# Side-chain swaps in an antibody Fv against a DUF7660 domain-containing protein

The target was a DUF7660 domain-containing protein, or possibly one domain of it: MTMELESYLDKVIDEASFLEFARALQADKADEDRSEKKNPSNPYSHGCNGWQNTTIEGFLESAAAWAEDCDFGEALEPNANPWKKFALFLYGGKIYE

The starting Fv, numbered sequentially along each chain, was: VH: EVQLQQSGAELVRPGALVKLSCKASGFTSNKYWIHWVKQRPEQGLEWIGWIWRPTLIIIYDPRFRGKASITADTSSNTAYLQLSSLTSEDAAVYYCATPQLYEGQALAYWGQGTTLTVSA VL: DIQMTQSPSSLFASLGGKVTITCKASQDTRNKLAWFQHKPGKGPRLLIHYASYLQPGIPSRFSGSGSGRDYSFSISNLEPEDIATYYCLQTKGLKTFGGGTKLEIK

Backbone model:
């Protein structure tokens, strides 16, 4: 039984749960990449899981921009612990263009 | 097919508050954004912000912070745009729009628009 | 914020002719740029995404090109239905529309 990526994100509170999220994030990207090899989108479209960035440099650029633009998701989860803020940062690298 | 159905026209007074709605249907998953766009005839289109349905993460254009509040009700697949302290500058047509998941943030689907009139 | 300058603000053209509209960004948008047609009483219609990719169902007489900060949009073989206002949208980070171009055909 596979939980959705967002369920892993929601559960982040410490080092162990952060690592679980990080592995889920990696698996989510790998799943999208497998789908793109089998049924490629146009060369500049994103894949079926909604990843907005396809390079490491682009992912980091978008994560940082997202964190600045929404204050690490402060409105959604005020005073989140540092592990949760880091997880939200990485998640921003997926969903922010 | 994805469809966005917006609430009807509003006539409001200066200083009031209004809440516009955008009901989403036809998505095959909960993985979608709802964007809001303001349209005035002489100023064109202005992007207000978006909400990401799975987590309710919101981004606003800084020019709309304090003016606009975007929310969603996941049980009804409805996004909302609330506008406060209304002035004549807020009179516009407001659209909700959403991209196709694998086409980045190019807004492929649009609601029909909601006209907001502000009169004394 | 990335600023978008769209030119010209208005155009007159003849049926069967060709027009070109440009958008210049204040920063590299990494081709995350779309073109829209907007007619009164209707929502905007996406024509082109990622600078040059034509949406399904859009006639091939519409085209887009460019990269970095400089983008162009063209309509060839103009038809009466092309009377509209056209907008670019850059989608990198905070989204920004160009100022629009009103196209009239005589």
């Amino acid at each position: 039984m596979t939980m959705e990526l967002e369920s892993y994100l929601d559960k982040v509170i410490d080092e162990a749960s952060f690592l679980e999220f990080a592995r889920a994030l990696q698996a989510d990207k790998a799943d999208e990449d497998r789908s793109e090899k089998k049924n490629p989108s146009n060369p500049y479209s994103h894949g079926c899981n909604g990843w907005q960035n396809t390079t490491i440099e682009g992912f980091l650029e978008s994560a940082a921009a997202w964190a600045e633009d929404c204050d690490f998701g402060e409105a959604l989860e005020p005073n989140a612990n540092p592990w949760k803020k880091f997880a939200l940062f990485l998640y921003g690298g997926k969903i922010y263009e | 097919e994805v469809q966005l159905q917006q609430s009807g026209a509003e006539l409001v007074r200066p200083g009031a508050l209004v809440k516009l709605s955008c009901k989403a249907s036809g998505f095959t998953s909960n993985k979608y954004w709802i964007h809001w766009v303001k349209q005035r005839p002489e100023q064109g289109l202005e992007w207000i912000g978006w909400i990401w349905r799975p987590t309710l993460i919101i981004i606003y254009d800084p020019r709309f912070r304090g003016k606009a509040s975007i929310t969603a009700d996941t049980s009804s697949n409805t996004a909302y745009l609330q506008l406060s302290s209304l002035t004549s500058e807020d009179a516009a047509v407001y659209y909700c729009a959403t991209p196709q998941l694998y086409e980045g943030q190019a807004l492929a689907y649009w609601g029909q628009g909601t006209t907001l009139t502000v009169s004394a | 914020d990335i600023q978008m300058t769209q030119s010209p603000s208005s155009l007159f053209a003849s049926l069967g002719g060709k027009v070109t509209i440009t958008c210049k960004a204040s920063q590299d948008t990494r081709n995350k740029l779309a073109w829209f047609q907007h007619k009164p009483g209707k929502g905007p219609r996406l024509l082109i995404h990622y600078a040059s990719y034509l949406q399904p169902g859009i006639p091939s007489r519409f085209s887009g090109s460019g990269s970095g900060r400089d983008y162009s949009f063209s309509i060839s073989n103009l038809e009466p239905e092309d009377i509209a206002t056209y907008y670019c949208l850059q989608t990198k980070g905070l989204k920004t529309f160009g100022g629009g171009t009103k196209l009239e055909i005589k």

All structures and binding outcomes described here came from computation, not experiment.

## Heavy-chain Ile59Glu

Swapping heavy-chain Ile59 in CDR-H2 for glutamate was predicted to be strongly deleterious. Isoleucine had rested against target Cys70 and Tyr96, whereas glutamate only grazed Asp69 and Cys70. Heavy-chain Arg65 also lost its hydrogen bond to the target's Asp69 backbone. The swap probably sacrificed nonpolar contact while bringing like charges together.

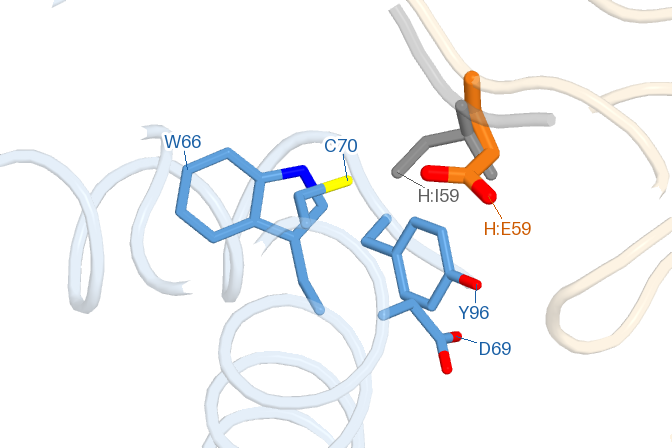
Heavy-chain Ile59Glu, with the old side chain gray, the new one orange, and target Trp66, Asp69, Cys70 and Tyr96 blue. Each close-up shows one of several predicted models, with close polar atoms joined by dashes; the text follows the consensus of the predictions, so the two can differ.

## Heavy-chain Leu101Ile

Computed binding was essentially unchanged by heavy-chain Leu101Ile in CDR-H3. Leucine had touched target Cys48 and Gly50, and its isomer kept only Gly50. Elsewhere, light-chain His49 gained contact with target Tyr44, perhaps offsetting the loss. The starting design remained the incumbent.

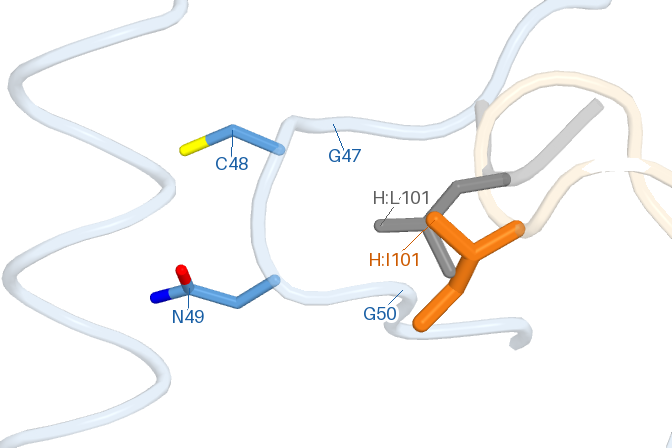
Heavy-chain Leu101Ile beside target Gly47, Cys48, Asn49 and Gly50.

## Light-chain His49Tyr

The light-chain framework swap His49Tyr was predicted to be neutral. Histidine had scarcely reached target Asn42, while tyrosine settled against Tyr44. However, light-chain Tyr53 lost its own contact with that residue, suggesting that one ring had simply taken over from another. The swap was not kept.

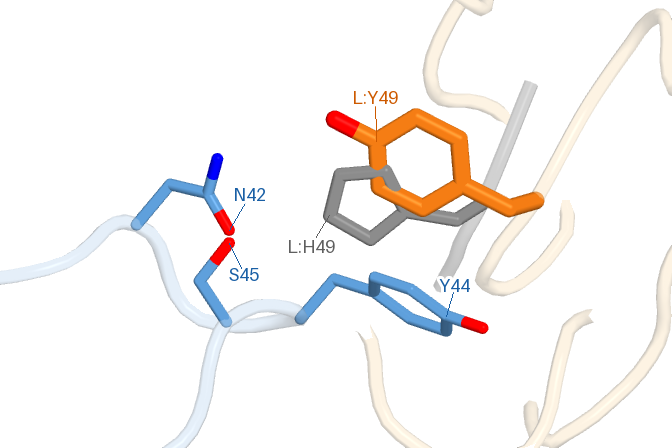
Light-chain His49Tyr near target Asn42, Tyr44 and Ser45.

## Light-chain Tyr53Phe

With light-chain Tyr53Phe in CDR-L2, the variant was expected to bind about as well as the incumbent. Phenylalanine preserved the contacts with target Pro43 and Tyr44 and added Asn42, so the tyrosine hydroxyl appeared dispensable. The incumbent stayed.

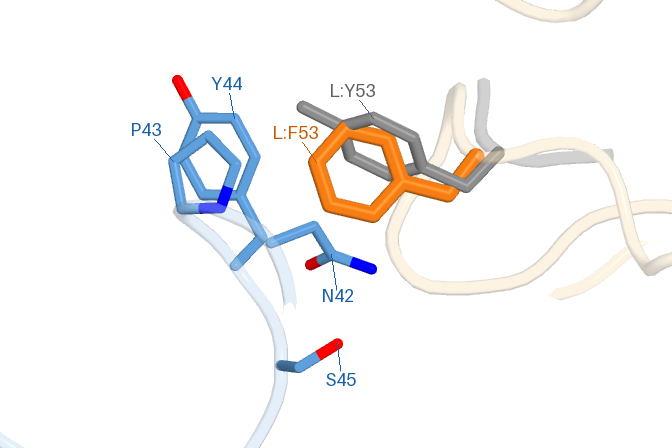
Light-chain Tyr53Phe alongside target Asn42, Pro43, Tyr44 and Ser45.

## Heavy-chain Ile59Lys

The heavy-chain Ile59Lys variant was predicted to bind more tightly and became the incumbent. Lysine retained contact with target Tyr96 and exchanged Cys70 for Glu97. Heavy-chain Arg65 now formed a salt bridge with target Asp69 in place of a backbone hydrogen bond. Light-chain Lys95 gained a hydrogen bond to the backbone of target Glu97, although heavy-chain Gln105 let go of that residue.

Lysine offers a hydrocarbon stem for packing and a positive tip. Given the opposite result with glutamate, this acidic neighborhood probably favored positive charge, though Lys59 made no salt bridge itself.

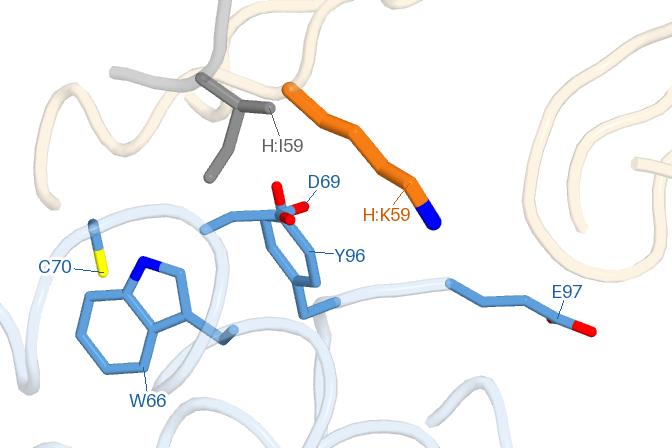
Heavy-chain Ile59Lys among target Trp66, Asp69, Cys70, Tyr96 and Glu97.

## Heavy-chain Pro54Leu

Computed binding went down sharply with heavy-chain Pro54Leu in CDR-H2. Proline had lain against target Glu6, but the variant could not be placed reliably, leaving its contacts unknown. Proline's rigid ring may have helped to shape the loop, or leucine may have been too bulky.

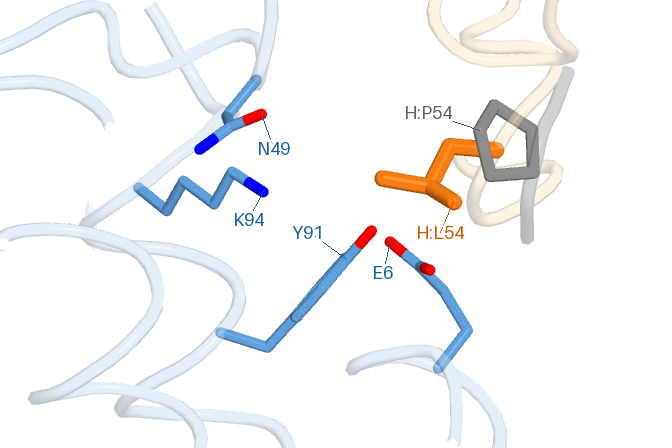
Heavy-chain Pro54Leu, laid onto the earlier design's pose, with target Glu6, Asn49, Tyr91 and Lys94.

## Heavy-chain Trp52Tyr

Heavy-chain Trp52Tyr in CDR-H2 was predicted to be beneficial, and it joined Lys59 in a new incumbent. Tyrosine kept tryptophan's packing against target Tyr91 and Ile95 but lost its hydrogen bond to Tyr91. The gains came in CDR-H3, where heavy-chain Leu101 met target Gly50, and heavy-chain Tyr102 touched target Tyr44 and hydrogen-bonded through its backbone to Gln52. The smaller ring may have let the neighboring loop sit more snugly.

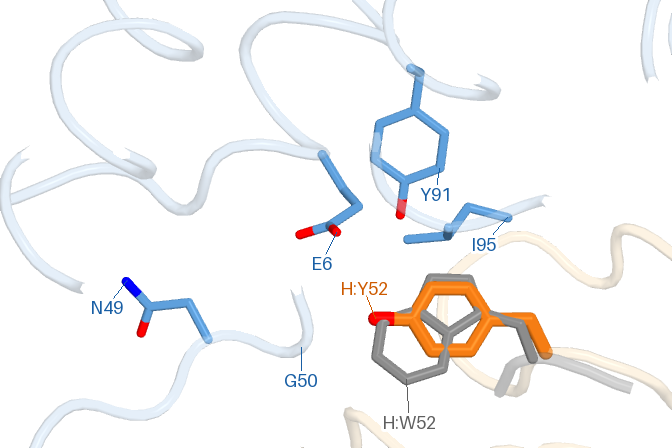
Heavy-chain Trp52Tyr with target Glu6, Asn49, Gly50, Tyr91 and Ile95.

## Heavy-chain Leu101Arg

The variant carrying heavy-chain Leu101Arg was expected to be a weaker binder. In the incumbent, leucine lay over target Cys48 and Gly50, with its backbone hydrogen-bonded to Gln52. Arginine merely brushed target His46 and Gly47, and neighboring CDR-H3 residues lost interactions with target Tyr44, Gln52 and Thr54. Since isoleucine had been tolerated earlier, this patch seemed to suit an aliphatic side chain better than a long, charged one.

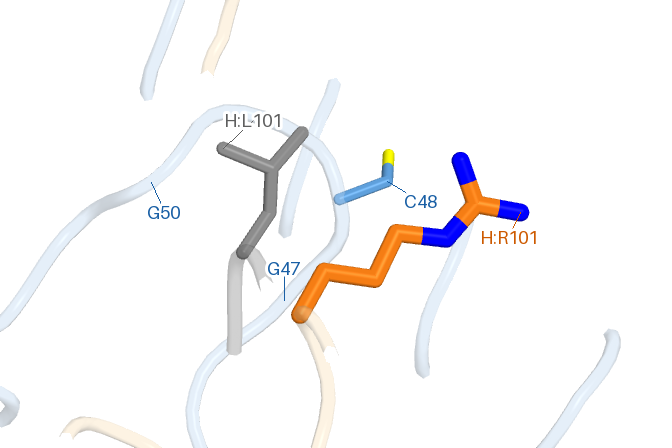
Heavy-chain Leu101Arg near target Gly47, Cys48 and Gly50.

## Heavy-chain Gln105Leu

After the heavy-chain Gln105Leu swap in CDR-H3, the Fv was predicted to bind much more weakly. Leucine kept glutamine's contact with target Gln52 and added His46, so the local contacts did not explain the drop. Elsewhere, heavy-chain Arg65, Leu101 and Tyr102 lost interactions with target Asp69, Gly50 and Tyr44, respectively, possibly reflecting a wider shift in fit.

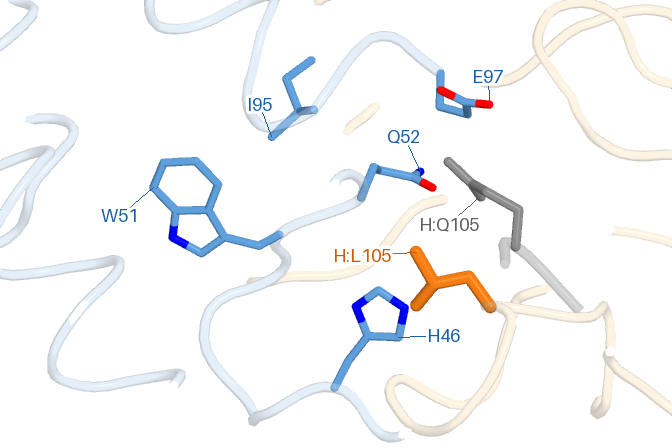
Heavy-chain Gln105Leu amid target His46, Trp51, Gln52, Ile95 and Glu97.

## Heavy-chain Gln100Glu

Heavy-chain Gln100Glu in CDR-H3 left computed binding about level and was not adopted. Glutamine had only skimmed target Tyr44, and glutamate found no lasting partner. Nearby, heavy-chain Tyr102 traded target Tyr44 and Gln52 for His46 and Cys48. The new charge was probably tolerated because this side chain hardly engaged the target.

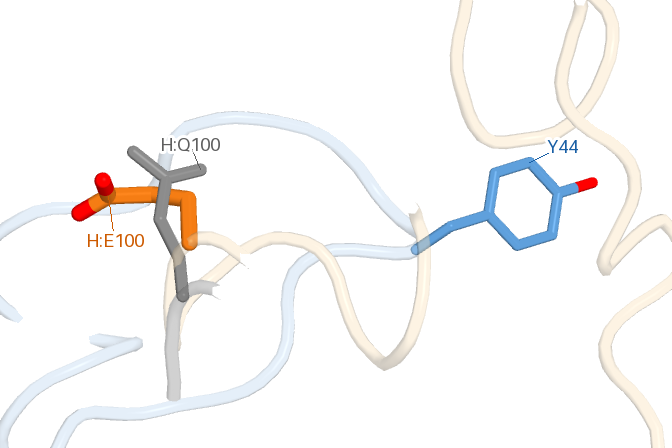
Heavy-chain Gln100Glu with target Tyr44.

## Heavy-chain Lys59Ile

Restoring the original residue through heavy-chain Lys59Ile was predicted to be highly deleterious. Isoleucine kept contact with target Tyr96 and regained Cys70, but heavy-chain Trp50 lost its hydrogen bond to the target's Glu97 backbone, and heavy-chain Ile57 parted from target Tyr96. Gains elsewhere evidently did not compensate. The result indicated that lysine still mattered with heavy-chain Tyr52 in place.

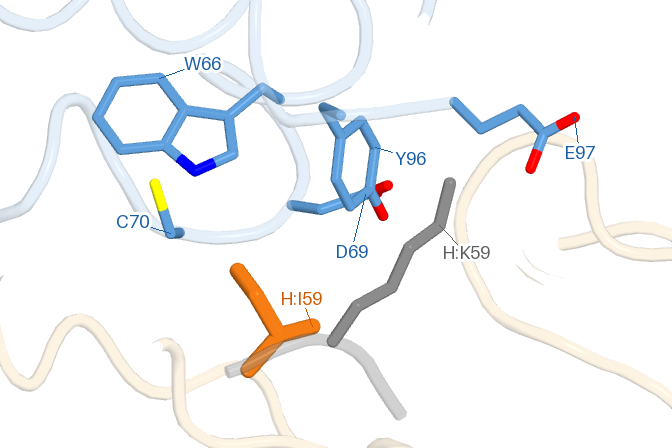
Heavy-chain Lys59Ile among target Trp66, Asp69, Cys70, Tyr96 and Glu97.

## Light-chain Lys92Arg

No appreciable change in binding was predicted for light-chain Lys92Arg in CDR-L3. Both side chains formed a salt bridge with target Glu61, suggesting that either positive group would serve. The incumbent kept its lysine.

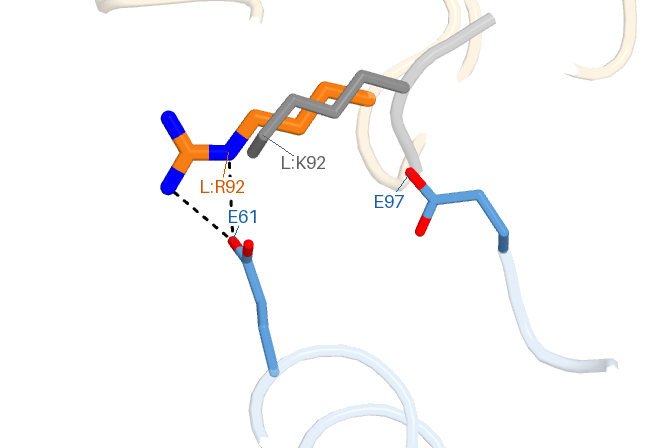
Light-chain Lys92Arg beside target Glu61 and Glu97.

## Heavy-chain Trp33Arg

Heavy-chain Trp33Arg in CDR-H1 gave a variant expected to be a far weaker binder. Tryptophan had spanned target Gly50, Gln52 and Ile95. Arginine still touched Gln52 and hydrogen-bonded to the Ile95 backbone, but the remaining packing disappeared. Heavy-chain Leu101 and Tyr102 also lost their hold on target Cys48, Gly50 and Tyr44. The broad indole probably both covered the target and supported CDR-H3.

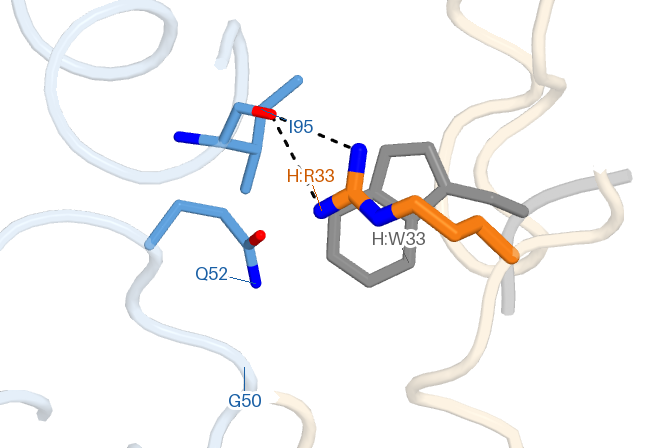
Heavy-chain Trp33Arg with target Gly50, Gln52 and Ile95.

## Heavy-chain Ile57Tyr

Computed binding went down steeply with heavy-chain Ile57Tyr in CDR-H2. Isoleucine had nestled among target Tyr91, Ile95 and Tyr96. Tyrosine kept Tyr91 and reached Trp66 but gave up Ile95 and Tyr96, and the salt bridge from heavy-chain Arg65 to target Asp69 vanished. A long, flat ring apparently fitted this hydrophobic patch less well than a compact, branched side chain.

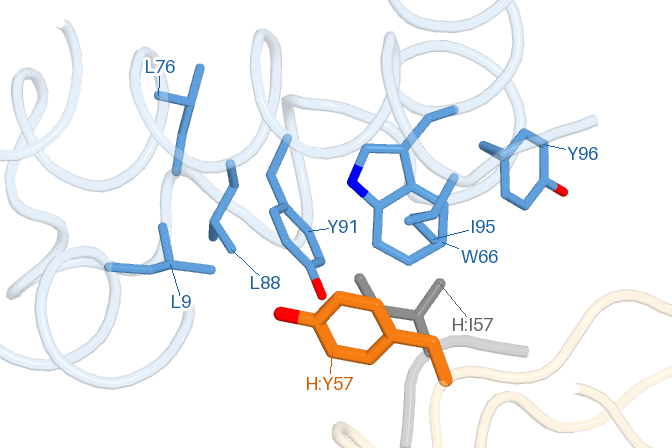
Heavy-chain Ile57Tyr among target residues including Trp66, Tyr91, Ile95 and Tyr96.

## Heavy-chain Glu103Gly

The heavy-chain Glu103Gly variant, altered in CDR-H3, was predicted to bind far more weakly. Glutamate had contacted target Gln52 and Thr54, hydrogen-bonding to the latter, whereas glycine made only glancing contact with His46. The backbones of heavy-chain Tyr102 and Gly104 also lost their hydrogen bonds to target Gln52. Removing the side chain may have both released an anchor and loosened the loop.

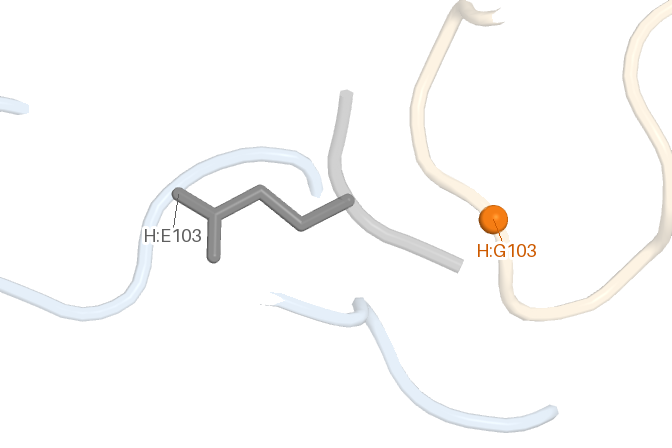
Heavy-chain Glu103Gly, with the old binder laid onto the new pose and no target residue near enough to draw.

## The final design and the target's preferences

The best design carried heavy-chain Trp52Tyr/Ile59Lys and was predicted to bind more tightly than the starting Fv, with a confidently modelled interface.

Its sequence was: VH: EVQLQQSGAELVRPGALVKLSCKASGFTSNKYWIHWVKQRPEQGLEWIGWIYRPTLIIKYDPRFRGKASITADTSSNTAYLQLSSLTSEDAAVYYCATPQLYEGQALAYWGQGTTLTVSA VL: DIQMTQSPSSLFASLGGKVTITCKASQDTRNKLAWFQHKPGKGPRLLIHYASYLQPGIPSRFSGSGSGRDYSFSISNLEPEDIATYYCLQTKGLKTFGGGTKLEIK

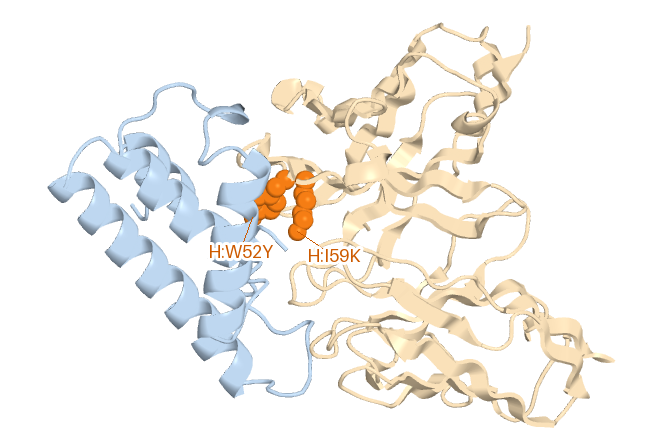
The final complex, with the target pale blue, the binder pale orange, and the side chains changed by heavy-chain Trp52Tyr/Ile59Lys as orange spheres.

The predictions favored closely fitted aromatic and aliphatic side chains over target Tyr91, Ile95 and Tyr96. On the heavy chain, that meant tryptophan at 33, tyrosine rather than tryptophan at 52, and isoleucine at 57, alongside Trp50, which was never varied. Near the target's acidic residues they favored positive charge, with lysine at heavy-chain 59 and either lysine or arginine at light-chain 92.

In heavy-chain CDR-H3, the preferred residues were an aliphatic one at 101, glutamate at 103 and glutamine at 105, with the loop's backbone hydrogen-bonded to target Gln52. Heavy-chain 100 and light-chain 49 and 53 tolerated the swaps tried, without predicted gain.

The predictions argued against an acid or a return to isoleucine at heavy-chain 59. On the same chain, they disfavored arginine at 33 or 101, tyrosine at 57, glycine at 103, and leucine in place of Pro54 or Gln105. Many of these swaps also disturbed contacts made by other residues, so a side chain's value seemed to depend on the fit of the whole interface.